Q: The target is the DUF2442 domain-containing protein from Salinibacter, with this sequence: MSQTKQRKPRLTRQMLEDELDRARIRRVNVTEDMLTLYLEDGRVVGMPTVWSPRLSKASEAERQNYDIIGHGAGLHWPDLDEHVSVRSILLGRQSAERASEAGTNER

The starting minibinder is: MYRRVVDGIIWVLSKDEDGDYQFSALFDGIEFTVLPIKADWTEAEAREQFEIFLELRREIAEEQ

The two are predicted to dock like this:
Amino acid sequence: MSQTKQRKPRLTRQMLEDELDRARIRRVNVTEDMLTLYLEDGRVVGMPTVWSPRLSKASEAERQNYDIIGHGAGLHWPDLDEHVSVRSILLGRQSAERASEAGTNER
Amino acid sequence: MYRRVVDGIIWVLSKDEDGDYQFSALFDGIEFTVLPIKADWTEAEAREQFEIFLELRREIAEEQ
């Protein structure tokens, strides 16, 4: 809820870093199109699955087989060897593994 | 609404249900939220903070 609305803080790098590092997943919802994270603090964030070639090509069963790791800091799909962190979603970054490993094999 | 395109993602400055500004992202016509900012800003101030956010985000991403 509104906590310190009387102040007009200028966003600093440290404030953004703290926010990125604090975020924790409570639960997730995965569809063929969207990964949705419900965070411990009540925020809802997500990313489209097309940001991850491995998720985009996964079967329904593979896509639903995930572990919440790092005490809520991220997700791991063992069948796909794919990682997604809350930090990367909040930054709007695609997976670094995608950039290296996917090469030009995805669509 | 105020928006910017960075790295193929449409970043949007918008207001939430409480009237507070938030920074969100849009891809392939699907909106997904990223960061609510709870501050008592004017629209001009919110746009400035949005630009700062985008610069900081890019700096952090480039360092990783």
């Amino acid at each position: 809820m509104s906590q310190t609305k009387q102040r007009k803080p200028r966003l600093t790098r440290q404030m953004l870093e703290d926010e990125l590092d604090r975020a924790r997943i409570r639960r997730v919802n995965v569809t063929e199109d969207m990964l949705t994270l419900y965070l411990e603090d009540g925020r809802v964030v997500g990313m489209p699955t097309v940001w991850s070639p491995r998720l985009s090509k996964a079967s329904e069963a593979e896509r639903q087989n995930y572990d919440i790791i790092g005490h809520g800091a991220g997700l791991h799909w063992p069948d796909l060897d794919e990682h997604v962190s809350v930090r990367s979603i909040l930054l709007g970054r695609q997976s670094a593994e995608r950039a290296s490993e996917a090469g030009t094999n995805e669509r | 609404m105020y928006r910017r395109v960075v790295d193929g993602i449409i970043w949007v400055l918008s207001k939430d249900e409480d009237g507070d500004y938030q920074f969100s992202a849009l891809f392939d016509g699907i909106e997904f939220t990223v960061l609510p900012i709870k501050a008592d800003w004017t629209e001009a101030e919110a746009r400035e903070q949005f630009e700062i956010f985008l610069e900081l985000r890019r700096e952090i991403a480039e360092e990783q």

A: All structures and binding outcomes here are computer predictions, judged by a model's score for the interface, and none is measured.

Q: What happens with leucine in place of the binder's Phe23 and tryptophan in place of Glu59?

A: Phe23 only grazes the target's Leu11, as Glu59 does its Arg13. The design is inferior by the score, so the starting sequence remains the parent. No reliable pose emerges, leaving no contacts to explain the loss.

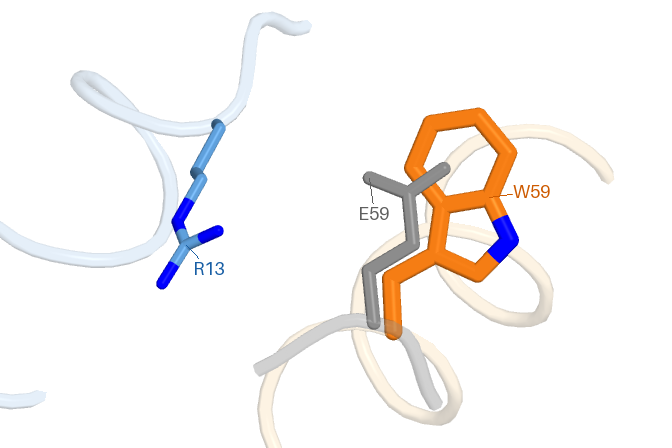
Tryptophan in place of Glu59 near target Arg13, with the old side chain gray, the new one orange and target residues blue. Throughout, dashed lines are the polar contacts of just the one model drawn; the text counts only contacts that most of the models share.

Q: How about serine in place of Asp40 and glycine in place of Leu56?

A: Asp40, in a loop, brushes target Lys5 and Lys8, while Leu56, on the helix, rests against target Leu11, Thr12 and Arg13. The calculation strongly disfavors the pair, and the binder cannot be placed with confidence. Glycine probably removes packing and loosens the helix, though serine may contribute.

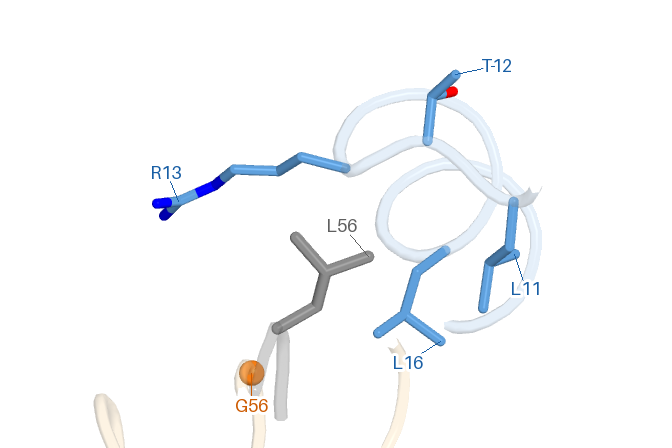
Glycine in place of Leu56, overlaid on the parent's pose, with target Leu11, Thr12, Arg13 and Leu16.

Q: And tyrosine in place of Leu35 with tryptophan in place of Ile52?

A: Leu35, on the fourth strand, meets target Glu19, and the helix's Ile52 meets target Arg10 and Leu11. This design scores as inferior to the parent. Both rings keep those contacts, and Trp52 hydrogen-bonds to Leu11's backbone, but binder Glu45 loses its salt bridge to target Lys8. The extra bulk may disturb the fit nearby.

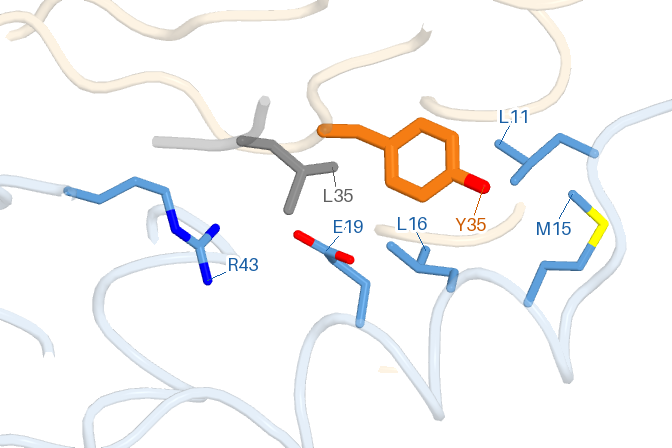
Tyrosine in place of Leu35, with target Leu11, Leu16, Glu19 and Arg43.

Q: What does glutamate in place of Ile9 do?

A: Ile9, on the second strand, lies against target Trp51 and Gly92. The calculation favors the mutation, and this design becomes the parent. Glu9 contacts target Arg93 and hydrogen-bonds to its backbone, while the backbone of binder Ala61 bonds to target Arg98. These polar links apparently outweigh the lost packing.

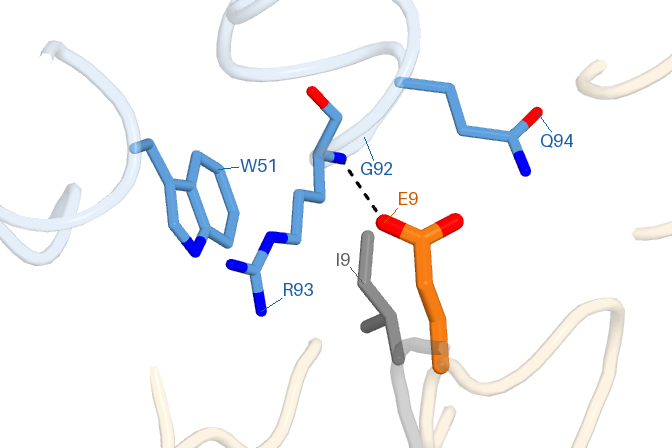
Glutamate in place of Ile9, with target Trp51, Gly92, Arg93 and Gln94.

Q: What about tryptophan in place of Arg57?

A: From the helix, Arg57 leans on target Leu91 and hydrogen-bonds to its backbone. Tryptophan is inferior by the score. It reaches target Leu20, Leu90 and Leu91, but that hydrogen bond disappears, along with those just gained by binder Glu9 and Ala61. More hydrophobic contact seems not to repay them.

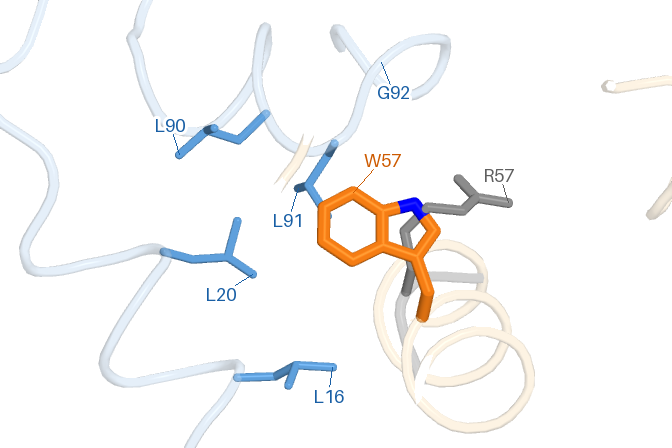
Tryptophan in place of Arg57, with target Leu20, Leu90 and Leu91.

Q: Suppose there is aspartate in place of Arg57 and tyrosine in place of Glu62?

A: Arg57 holds target Leu91 as before, and Glu62, also helical, hardly reaches target Arg98. This pair is heavily disfavored by the calculation and yields no trustworthy pose. Aspartate is short and cannot donate arginine's hydrogen bond, a plausible cause, though tyrosine's share is unknown.

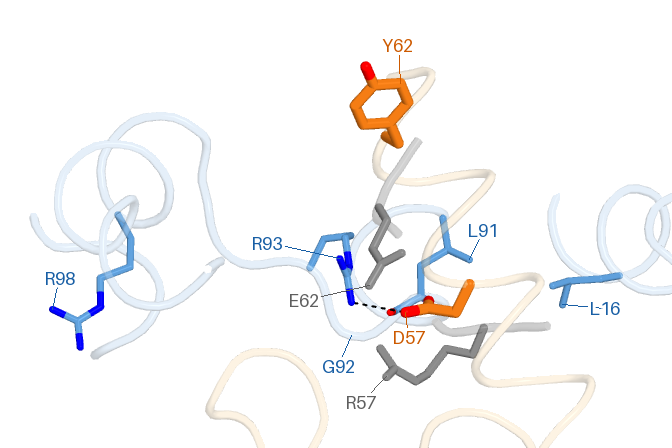
Aspartate in place of Arg57 and tyrosine in place of Glu62, with target Leu91, Arg93 and Arg98.

Q: What comes of isoleucine in place of Glu9 and glutamine in place of Ala25?

A: Glu9 bonds to the backbone of target Arg93, while Ala25, on the third strand, has no lasting contact. The design is superior by the score and is carried forward. Ile9 returns to target Trp51 and Gly92, and Gln25 hydrogen-bonds to the backbone of target Ile89 and Leu90. Only Gln25 now differs from the start, so it earns the credit, probably because its amide reaches backbone groups that alanine cannot.

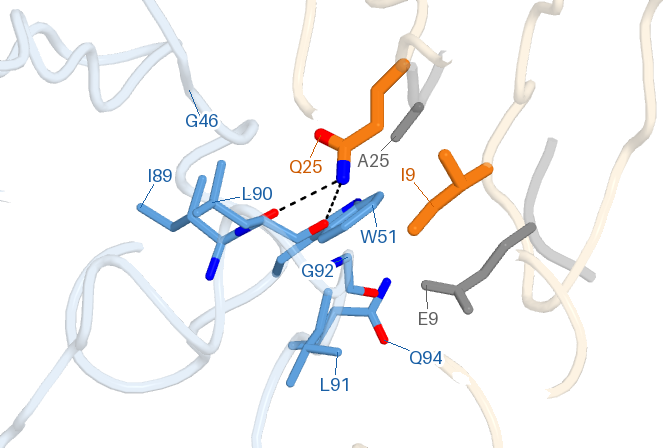
Isoleucine in place of Glu9 and glutamine in place of Ala25, with target Trp51, Ile89, Leu90 and Gly92.

Q: How does threonine in place of Phe32 fare alongside arginine in place of Leu35?

A: On the fourth strand, Phe32 covers target Met34, Val44 and Val45, and Leu35 touches target Glu19. The calculation disfavors the combination. Thr32 meets target Gly46 and Pro48, and Arg35 forms a salt bridge with Glu19, but the binder shifts and its Ile9 and Trp11 lose packing. Removing the ring may unseat the sheet.

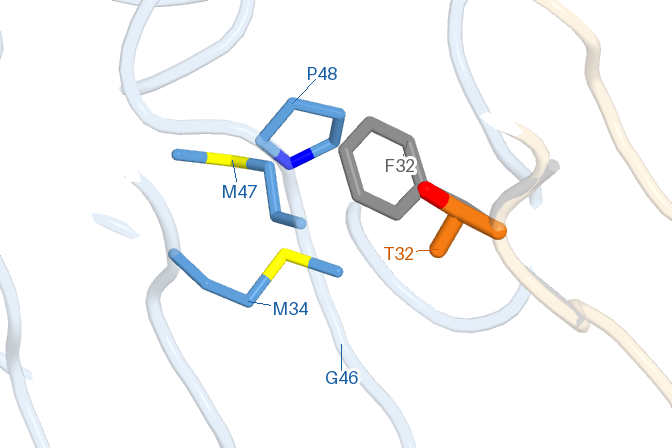
Threonine in place of Phe32, with the parent overlaid on the new pose, near target Met34, Gly46 and Pro48.

Q: And glutamate in place of Gln64?

A: This terminal residue touches target Arg93 and bonds to it through its own backbone. The score is essentially unchanged, so glutamine stays. Glu64 makes salt bridges with target Arg87 and Arg93, but at a chain end, mobility and competing water may cancel their value.

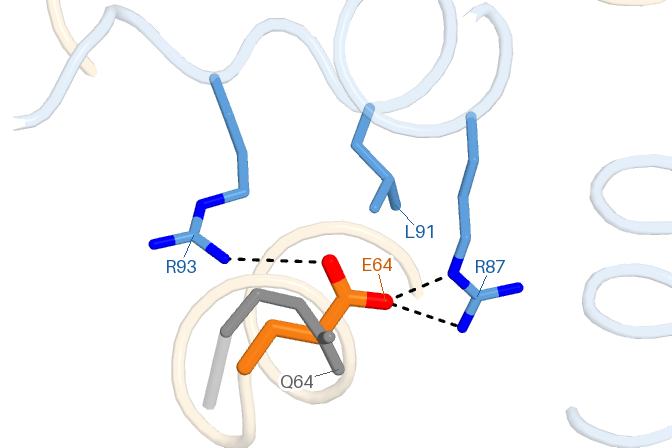
Glutamate in place of Gln64, with target Arg87, Leu91 and Arg93.

Q: What about glutamate in place of Arg58?

A: Arg58 sits on the helix without a consistent target partner. The calculation rates the two designs about equally, and the parent stands. Glu58 finds no partner either, which is probably why reversing the charge matters little.

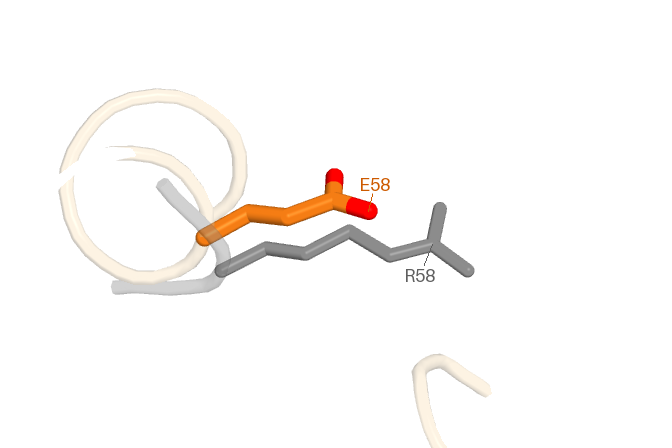
Glutamate in place of Arg58, with no target residue near enough to show.

Q: What happens with asparagine in place of Asp16 and leucine in place of Ala61?

A: Asp16, on the second strand, makes no stable contact, while the helix's Ala61 touches target Arg93 and bonds to it through its own backbone. The calculation favors this design, making it the parent. Asn16 stays off the interface, and Leu61 nestles against target Leu91 and Arg93. That added hydrophobic cover is a plausible reason, although neither mutation is tested alone.

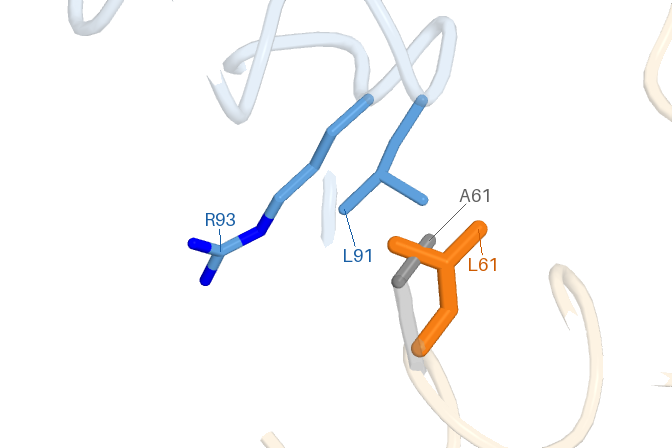
Leucine in place of Ala61, with target Leu91 and Arg93.

Q: How about leucine in place of Ile60 and arginine in place of Gln64?

A: Ile60, on the helix, fits among target Arg13, Leu16, Glu17 and Leu91, and Gln64 now only skims target Arg87, Leu91 and Arg93. By the score, the result is inferior. Leu60 keeps the same neighbors and Arg64 just brushes Arg93, so the contacts explain little. Altered shape or repulsion between arginines could be responsible.

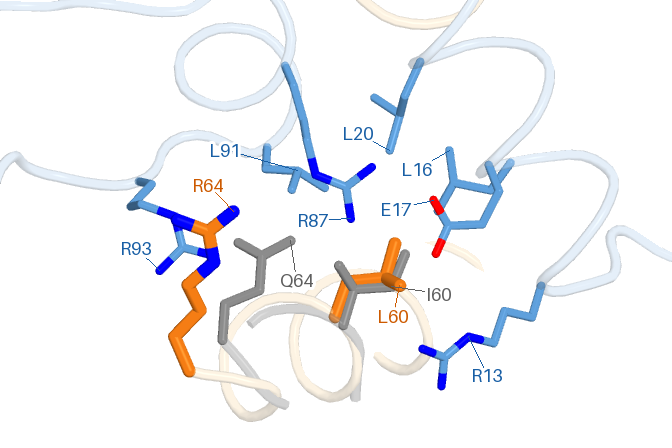
Leucine in place of Ile60 and arginine in place of Gln64, with target Arg13, Leu16, Leu91 and Arg93.

Q: And glutamate in place of Asp7 with alanine in place of Gln49?

A: The backbone of Asp7, in a loop, bonds to target Gln94. Gln49, on the helix, lies against target Arg10 and hydrogen-bonds to the backbone of target Leu11. The design is far inferior by the score. Both replacements make only faint contact, the binder moves, and its Leu35 and Phe53 leave Leu11. The lost hydrogen bonds may have kept the partners aligned.

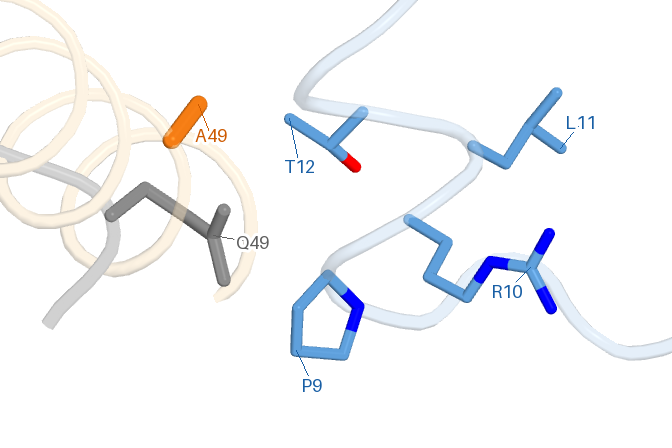
Alanine in place of Gln49, with target Pro9, Arg10, Leu11 and Thr12.

Q: What does glycine in place of Leu56 do by itself?

A: Leu56 still presses on target Leu11, Thr12 and Arg13. Glycine is disfavored by the calculation. It merely grazes target Leu16, and a new salt bridge from binder Glu59 to Arg13 does not compensate. Leucine therefore matters in its own right, presumably for packing and helix stability.

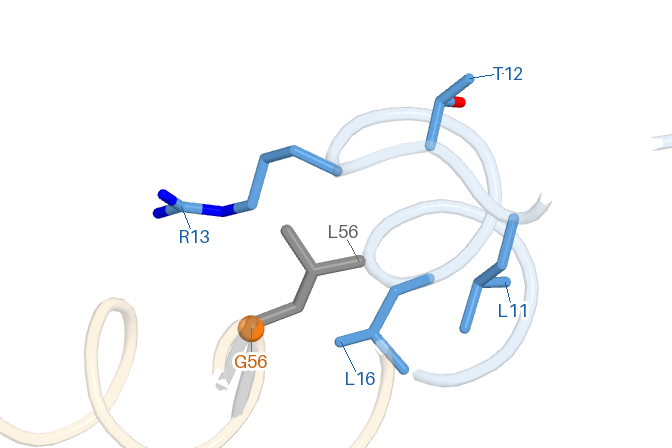
Glycine in place of Leu56, with target Leu11, Thr12, Arg13 and Leu16.

Q: What about isoleucine in place of Phe32?

A: The ring spans target Met34, Val44 and Val45. The calculation disfavors isoleucine by a wide margin. Ile32 reaches target Val45 and Gly46 but misses Met34 and Val44, and binder Gln25 loses its bond to target Leu90. Hydrophobicity alone appears insufficient without the ring's reach and flat shape.

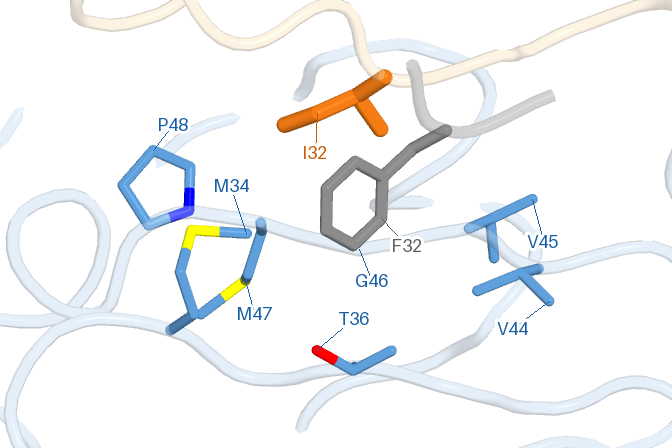
Isoleucine in place of Phe32, with target Met34, Val44, Val45 and Gly46.

Q: Suppose there is alanine in place of Thr33 and leucine in place of Ile52?

A: Thr33, on the fourth strand, lightly touches target Arg43, Val44 and Val45, and Ile52 now only grazes target Arg10 and Leu11. This design scores as superior and becomes the parent. Ala33 remains marginal, while Leu52 settles onto Leu11 and binder Leu35 gains target Leu16. Leucine may suit both the helix and this hydrophobic cluster, but the two mutations' effects cannot be separated.

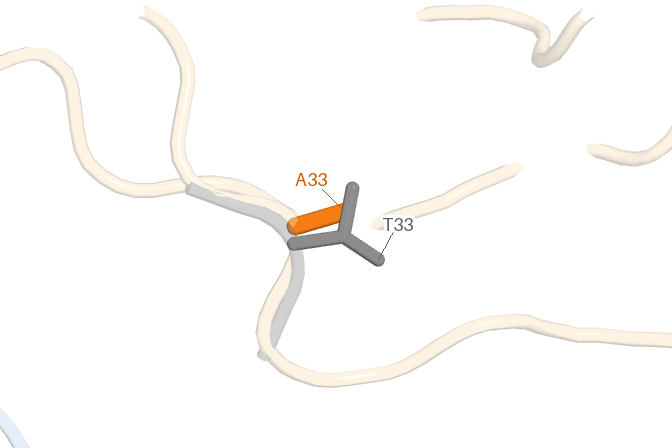
Alanine in place of Thr33, with no target residue close enough to draw.

Q: How does asparagine in place of Phe32 fare with phenylalanine in place of Ala33?

A: Phe32 lies across target Met34, Val44, Val45 and Gly46, and Ala33 skims target Arg43 through Val45. The pair is disfavored by the calculation. Asn32 hydrogen-bonds to Gly46's backbone and Phe33's backbone bonds to Arg43, but binder Phe27 and Pro36 lose packing. The new bonds seem a poor trade for the ring at position 32.

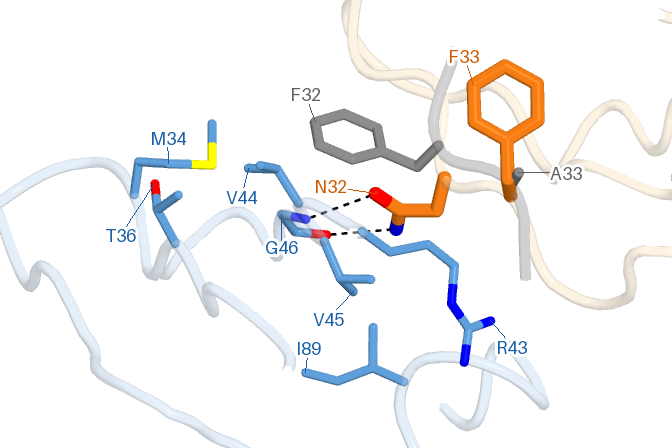
Asparagine in place of Phe32 and phenylalanine in place of Ala33, with target Met34, Arg43, Val45 and Gly46.

Q: Which design comes out best overall?

A: The one carrying Asn16, Gln25, Ala33, Leu52 and Leu61 is far superior to the start by the score, and its interface is predicted with confidence. Its sequence is: MYRRVVDGIIWVLSKNEDGDYQFSQLFDGIEFAVLPIKADWTEAEAREQFELFLELRREILEEQ

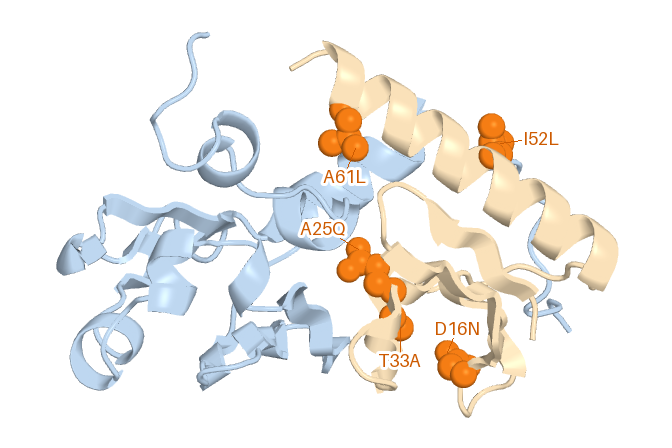
The final complex, with the target pale blue, the binder pale orange and side chains that differ from the start as orange spheres.

Q: What does this target want from a binder?

A: The predictions favor hydrophobic packing combined with hydrogen bonds to the target's backbone. On the binder's sheet, aromatic Phe27 and Phe32 cover the target surface around Met34 and Gly46, while Ile9 and Trp11 lie by target Gly92. Binder Leu35, Leu52, Phe53 and Leu56 gather around target Leu11, and binder Ile60 and Leu61 cover target Leu91.

Long polar side chains supply the hydrogen bonds: binder Gln25 to target Ile89 and Leu90, Gln49 to target Leu11, and Arg57 to target Leu91 and Gly92.

The predictions argue against replacing the binder's Phe32 or Arg57, or putting glycine at 56. Alanine at 49, large rings at 35 and 52, leucine at 60 and arginine at 64 are also suspect, though each appears only in a paired mutation. Extra salt bridges at the binder's tail bring no predicted gain.